Engineer: The target is a bacterial short-chain dehydrogenase/reductase (SDR): MTANTQTQKQSSDTKLLENRVALVTGASRGIGAATAKLLASHGAAVGVNYYSSESAAQEVVDEITTNGGKAIAKT

The starting nanobody, numbered sequentially along its chain, is: QVQLVESGGGLVQAGGSLRLSCAASESTLSFDGFGWFRQAPGPEREFVATIIQRNGRTYYRNSVKGRFTISRDNAKNTVYLQMNNMKPEDTAVYYCAAMSILLGASISVQIYWGQGTQVTVSS

Predicted complex (target, then binder):
Amino acid sequence: MTANTQTQKQSSDTKLLENRVALVTGASRGIGAATAKLLASHGAAVGVNYYSSESAAQEVVDEITTNGGKAIAKT
Amino acid sequence: QVQLVESGGGLVQAGGSLRLSCAASESTLSFDGFGWFRQAPGPEREFVATIIQRNGRTYYRNSVKGRFTISRDNAKNTVYLQMNNMKPEDTAVYYCAAMSILLGASISVQIYWGQGTQVTVSS
Repeated sequence: MTANTQTQKQSSDTKLLENRVALVTGASRGIGAATAKLLASHGAAVGVNYYSSESAAQEVVDEITTNGGKAIAKT
Repeated sequence: QVQLVESGGGLVQAGGSLRLSCAASESTLSFDGFGWFRQAPGPEREFVATIIQRNGRTYYRNSVKGRFTISRDNAKNTVYLQMNNMKPEDTAVYYCAAMSILLGASISVQIYWGQGTQVTVSS
């Protein structure tokens, strides 16, 4: 198990953010959308916050939930 | 200090292909994800593609799905963007990003950016 002794980035947990909740601002596109997907892929429940585009935020939510993550769109 | 250096940009005809590379100064295994962003004339960098380090899952901007592919080679500490069937609207400066989840009092994501590489698609 060379990875456990070399990097020590985190323990060998399967999802770093399991049972955590995150709100990502500006998350309907750009950097925020990428951030939301990253956090959800590590187990977080993600609020995808948007300013003006509910449809873009819902697309991010749909991509997250289709891949087994947890998200809602939020103003 | 993390450094990311993009290469492979240039001029391409519409319908053509380019492959961008992003060489990381540190092991790509130490990051949680990577992305490509682009900026045409205008105020914002737009998301193009991301790859999650943990499981290799990819996400794409809708307008590039089926044409662009993000990948990484952890042995070479390099992230790639293969761009096929390119269109004039793909013209932009392309930026590589590396992302790390930081756990403190709250969750945050540190983003490291490259310097950018120009991609120009002529009609």

Analyst: All structures and effects on binding here are computed, not measured.

Engineer: How does the binder's I107F variant stack up against the starting design?

Analyst: Roughly level, by prediction. In CDR3, I107 rests against target L17 and R20. Phenylalanine keeps both and also reaches target A22 and L39, but the added contact brings no evident benefit, so isoleucine stays.

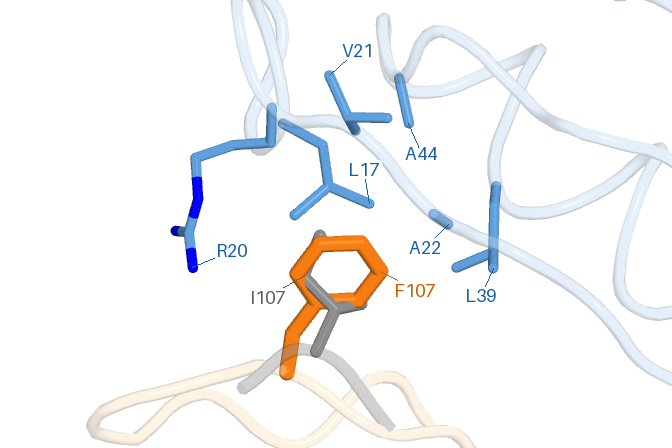
I107F beside target L17, R20, A22 and L39, with the old side chain gray, the new one orange and target residues blue. Only one of the repeated predictions is pictured each time, with dashes for its possible hydrogen bonds; the text goes by what most predictions agree on, which may be fewer bonds.

Engineer: Weaker or stronger: the binder with L29S and R54A?

Analyst: Predicted stronger, and this becomes the working design. In CDR1, serine 29 gains a backbone hydrogen bond with target S11. In CDR2, alanine 54 meets target S12, giving up arginine's contacts with target S41 and H42. It also removes a positive charge near target K15, which may help, though neither replacement is tested alone.

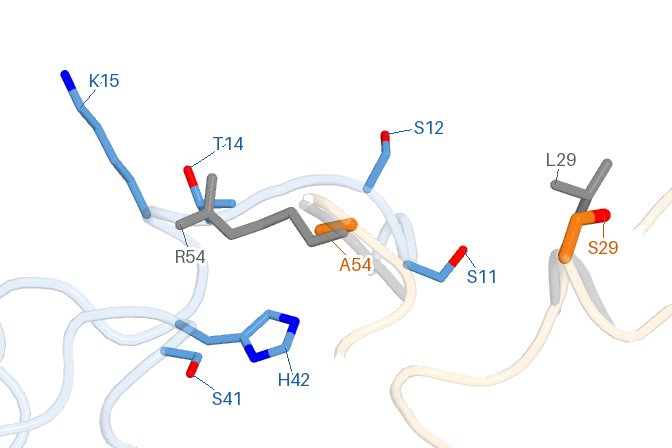
R54A and L29S with target S11, S12, K15, S41 and H42.

Engineer: Is it true that S30Q with G33V would leave binding unaffected?

Analyst: No, predicted binding drops sharply, and the pair is discarded. In CDR1, S30 has no steady contact, while G33 grazes target L38. Valine may need more room than glycine leaves, but the variant has no reliable pose to show which replacement is responsible.

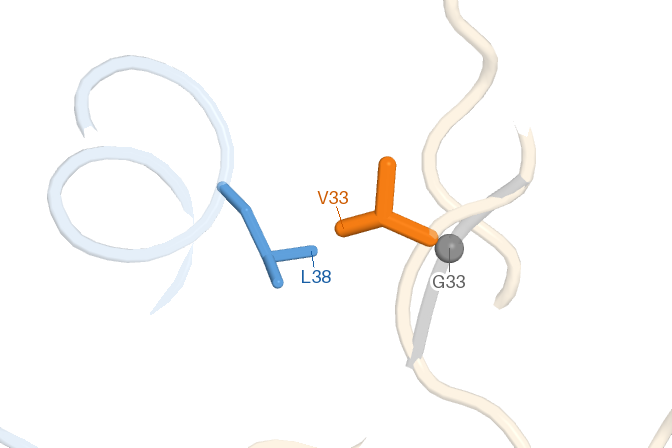
G33V laid onto the earlier design's pose, beside target L38.

Engineer: Quick sanity check on I111V: gain, loss, or wash?

Analyst: A computed gain, so it is kept. This CDR3 isoleucine only brushes target I31 and T35, whereas valine settles against I31. Being one carbon smaller may let it sit more comfortably on the helix.

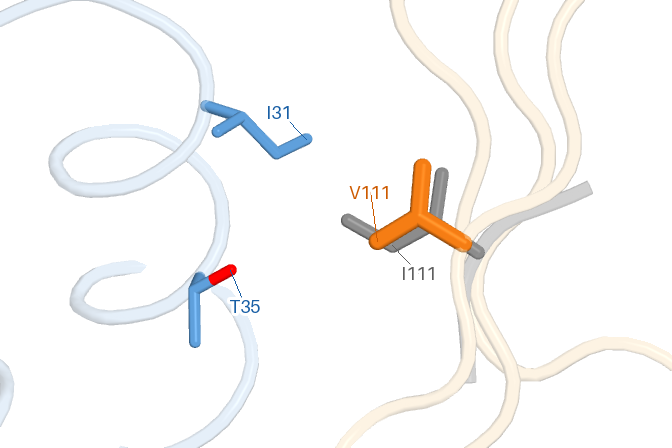
I111V with target I31 and T35.

Engineer: How does the variant with S29T, A54P, N55D and V109I compare with the working design?

Analyst: Behind it in the predictions, so none is kept. Binder position 29 shifts its faint touch from target S11 to S12, proline 54 adds target T14, and position 55 stays on T14. In CDR3, isoleucine 109 holds target L38 and L39 but loses T35. That loss might outweigh new contacts elsewhere with target S41 and H42, but the effects cannot be separated.

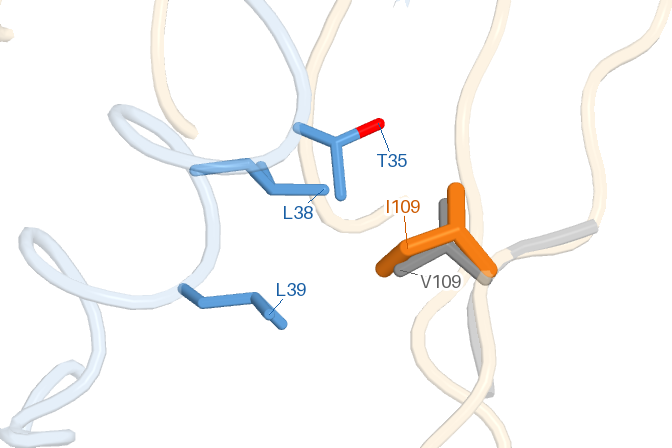
V109I with target T35, L38 and L39.

Engineer: Is the binder weaker or stronger with A105E?

Analyst: Neither, as modelled. This CDR3 alanine has no steady partner, and glutamate only skims target R20. The opposite charges form no salt bridge, and alanine stays.

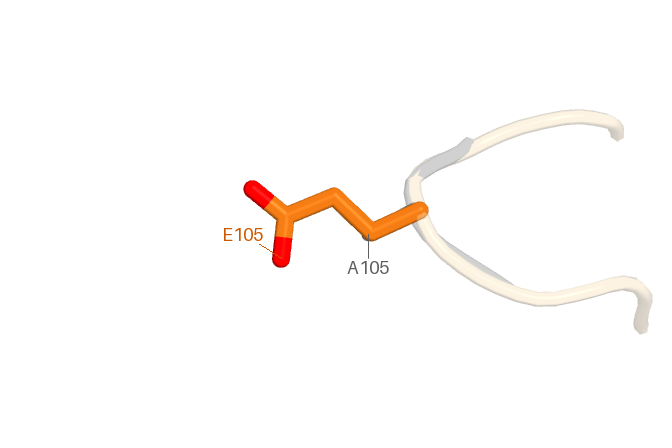
A105E, with no target residue close enough to draw.

Engineer: Would R57H leave binding unaffected?

Analyst: Yes, predicted binding is essentially unchanged. In CDR2, R57 lies against target N67 and hydrogen-bonds to it. Histidine loses both interactions, suggesting that arginine gains little from them overall. The working design keeps R57.

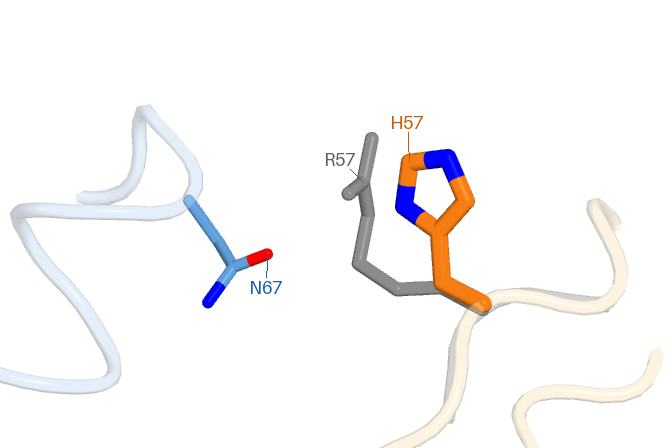
R57H beside target N67.

Engineer: I101F with V109F: gain, loss, or wash?

Analyst: A large predicted loss, so both are dropped. In CDR3, I101 nestles among target L16, L17, L38, L39 and H42, and V109 meets target T35, L38 and L39. Two aromatic rings probably overcrowd this shared hydrophobic patch, although the variant cannot be placed with confidence.

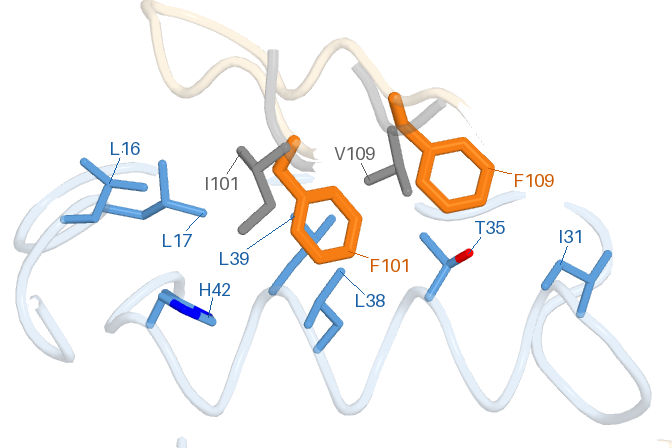
I101F and V109F laid onto the earlier design's pose, with target L16, L17, T35, L38, L39 and H42.

Engineer: How does F31L with R57V stack up against the working design?

Analyst: Ahead of it, by prediction, and both carry forward. Leucine 31 in CDR1 picks up a faint touch on target S11. Valine 57 stays against target N67 without the hydrogen bond, and binder Y59 loses a hydrogen bond to target S41. A compact nonpolar contact may suit position 57, though this pair alone cannot establish that.

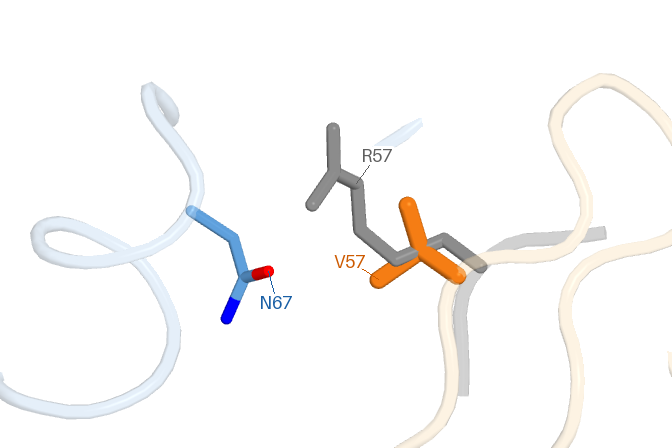
R57V beside target N67.

Engineer: Weaker or stronger with V57L, S100K, S106E and I107L?

Analyst: Stronger, as computed, and all four join the working design. Leucine 57 keeps target N67, lysine 100 loses a slight touch on target K9, and position 106 still only grazes target R20. Leucine 107 keeps target L17 and R20. Nearby, binder G104 gains a backbone hydrogen bond to R20, while binder I101 leaves target L16. CDR3 may be better seated, but no single replacement earns the credit.

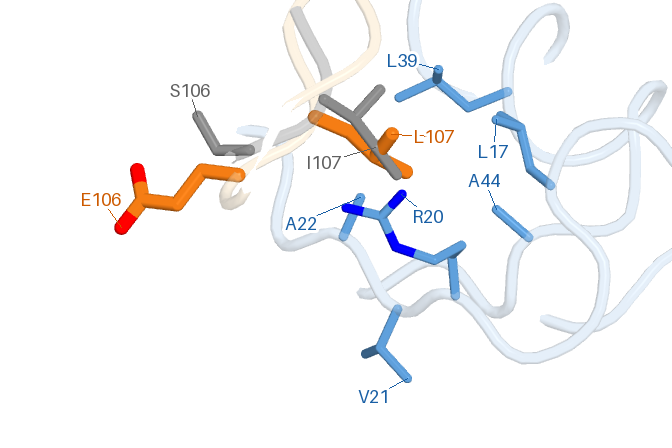
I107L and S106E with target L17, R20, A22 and L39.

Engineer: Is it true that Y59N with L107Y would make no difference?

Analyst: No, binding is expected to fall steeply, and neither is kept. In CDR2, Y59 spans target K37, E63 and N67, while binder L107 sits on target L17 and R20. Asparagine offers much less surface, and tyrosine may fit poorly at 107. With no dependable pose, both explanations are tentative.

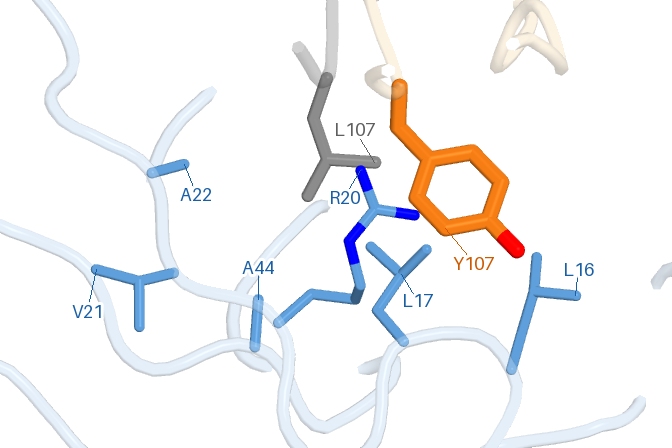
L107Y laid onto the earlier design's pose, near target L16, L17, R20 and A22.

Engineer: Quick check on S29L, A54R, A105R and E106S: gain, loss, or wash?

Analyst: A predicted wash, so the working design stands. Binder positions 29 and 105 lose backbone hydrogen bonds to target S11 and R20, respectively, and 106 still brushes R20. Arginine 54 regains target S41 and H42 and lies against the like-charged K15. Gains and losses may cancel, so the earlier benefit of serine 29 with alanine 54 may depend on context.

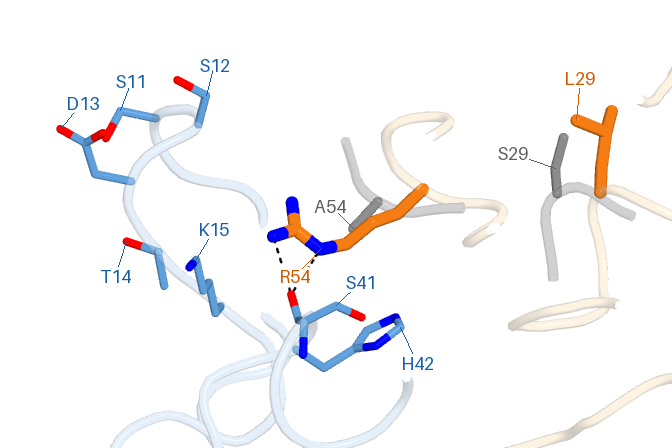
A54R and S29L with target S11, K15, S41 and H42.

Engineer: Where does S29D with I52F stand against the working design?

Analyst: Behind it in modelled binding, and both are set aside. Aspartate 29 preserves the backbone bond to target S11. In CDR2, phenylalanine 52 adds target K37 to isoleucine's L38 and S41, but the binder's framework residues F37 and F47 lose target A34. The ring may prop the framework away from the helix.

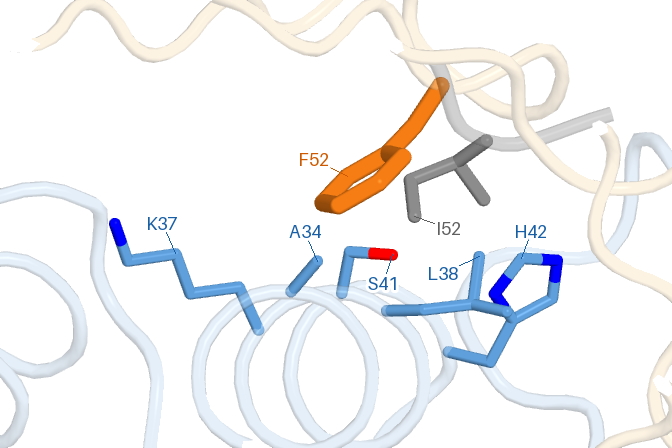
I52F with target A34, K37, L38 and S41.

Engineer: Weaker or stronger: the binder with L107V?

Analyst: Predicted weaker, so leucine stays. Valine holds target L17 but no longer reaches R20, and binder G104 loses its backbone bond to that arginine. Binder I101 regains target L16, apparently without compensating. Position 107 seems to need more reach than valine has.

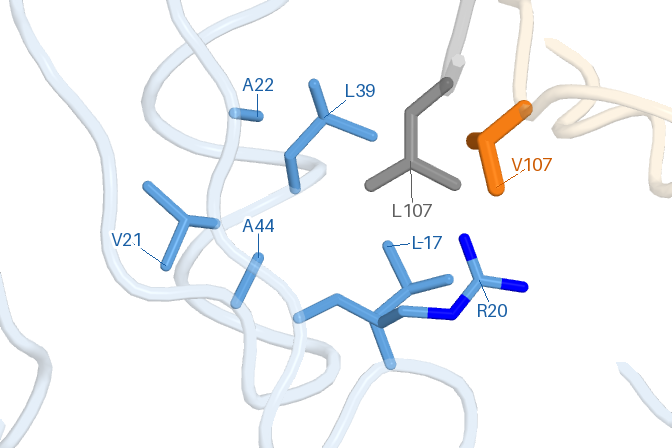
L107V with target L17, R20, A22 and L39.

Engineer: Would going back with L31F leave binding unaffected?

Analyst: Yes, essentially, in the predictions, and L31 is retained. Either side chain only skims target S11, and binder M99 loses target A34 at no apparent cost. This suggests that R57V mattered more than F31L in their shared gain.

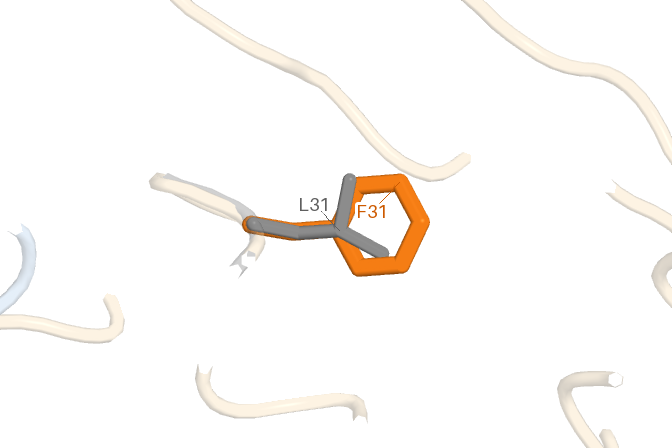
L31F, with no target residue near enough to show.

Engineer: Gain, loss, or wash for D32E, A54V, Y59W and L107M?

Analyst: A large computed loss, and none carries forward. Glutamate 32 adds target H42, and valine 54 trades target S12 for D13, T14 and H42. Tryptophan 59 loses target N67, and methionine 107 loses target R20. Binder F37 and F47 also leave target A34, and binder E44 no longer lies snugly against target R29. The new loop contacts may come at the framework's expense, with no single cause isolated.

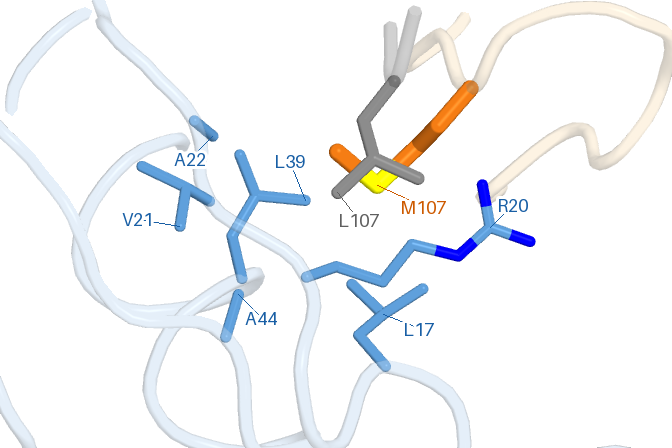
L107M with target L17, R20, A22 and L39.

Engineer: How does Y59G stack up against the working design?

Analyst: Behind it, by prediction, so tyrosine stays. Its contacts with target K37, E63 and N67 shrink to a faint touch on E63. Binder F37, E44 and F47 also lose packing against target A34, R29 and G30, respectively. The ring appears to steady this whole side of the interface.

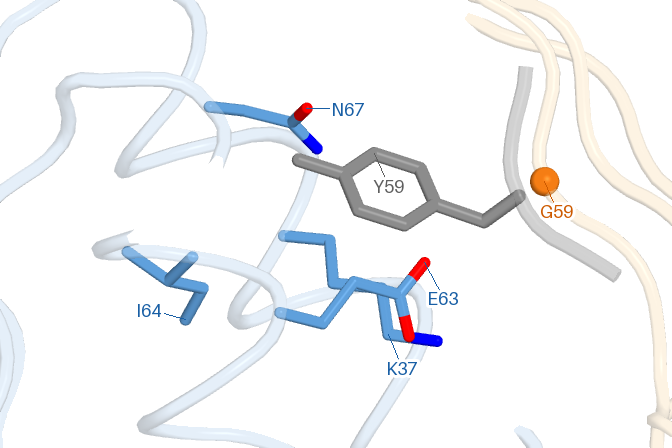
Y59G with target K37, E63, I64 and N67.

Engineer: Is binding weaker or stronger with I52R and A54N?

Analyst: Far weaker, as modelled, and both are rejected. Arginine 52 hydrogen-bonds to the backbone of target S41 and meets H42, but abandons L38. Asparagine 54 only brushes target S12 and H42. The pose shifts, taking binder F47 off target G30 and A34, and binder N55 off target T14. A new polar bond seems a poor trade for that packing.

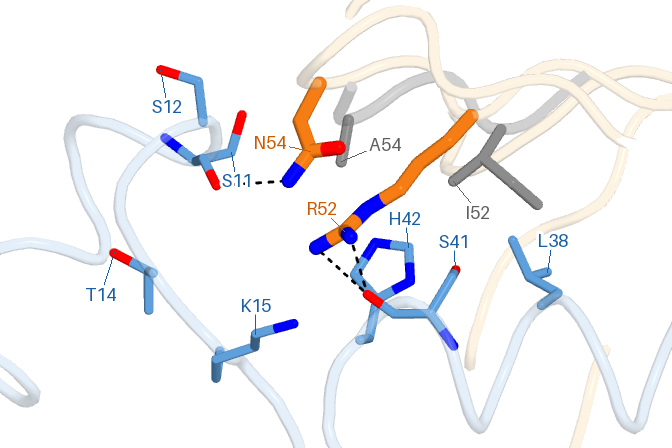
I52R and A54N with target S12, T14, L38, S41 and H42.

Engineer: Is it true that I52L, Y59L, L103D and A105G would leave binding unaffected?

Analyst: No, predicted binding falls a long way, and none is adopted. In the working design, I52 meets target L38 and S41, and Y59 spans target K37, E63 and N67. Binder L103 covers target L16, and binder A105 has a backbone bond to target R20. Putting a charge against L16 and removing the tyrosine ring could both hurt, but no trustworthy pose emerges to settle it.

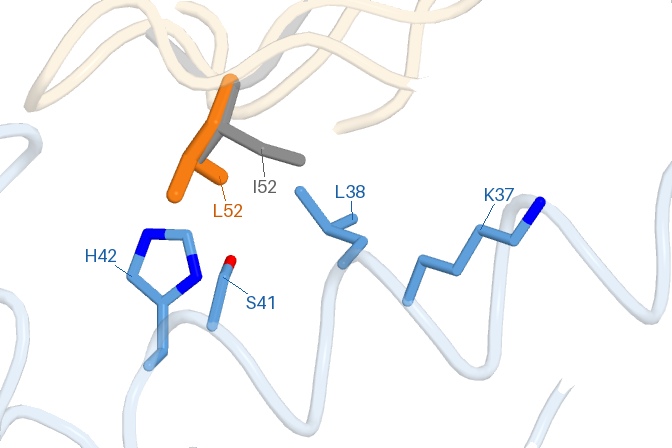
I52L laid onto the earlier design's pose, with target K37, L38, S41 and H42.

Engineer: Which design comes out best overall?

Analyst: The one carrying L29S, F31L, R54A, R57L, S100K, S106E, I107L and I111V. It is predicted to bind far better than the start, with a confidently modelled interface.

Its sequence is: QVQLVESGGGLVQAGGSLRLSCAASESTSSLDGFGWFRQAPGPEREFVATIIQANGLTYYRNSVKGRFTISRDNAKNTVYLQMNNMKPEDTAVYYCAAMKILLGAELSVQVYWGQGTQVTVSS

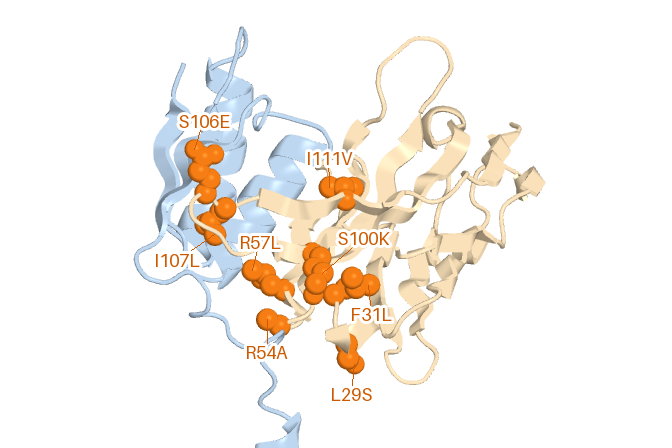
The final complex, with the target pale blue, the binder pale orange and side chains that differ from the start as orange spheres.

Engineer: What does this target want from a binder?

Analyst: The predictions favor closely sized aliphatic side chains on the target's hydrophobic surface around L17, I31, L38 and L39. The binder supplies I52, I101, V109 and V111, with L107 reaching target R20 and the CDR3 backbone hydrogen-bonding to that arginine. They also favor tyrosine at binder position 59 and probably valine or leucine at 57, both against target N67. The binder's framework matters too: aromatic F37, F47 and W113 cover the target helix around G30, I31 and A34, while binder E44 forms a salt bridge with target R29.

The clearest things to avoid are shortening binder position 107 to valine and stripping the side chain from 59. Combined replacements also argue, less directly, against added bulk at 33, 101 and 109, an aromatic or charged residue at 52, and a charge at 103. Extra loop contacts are not expected to pay when they lift the framework off the helix.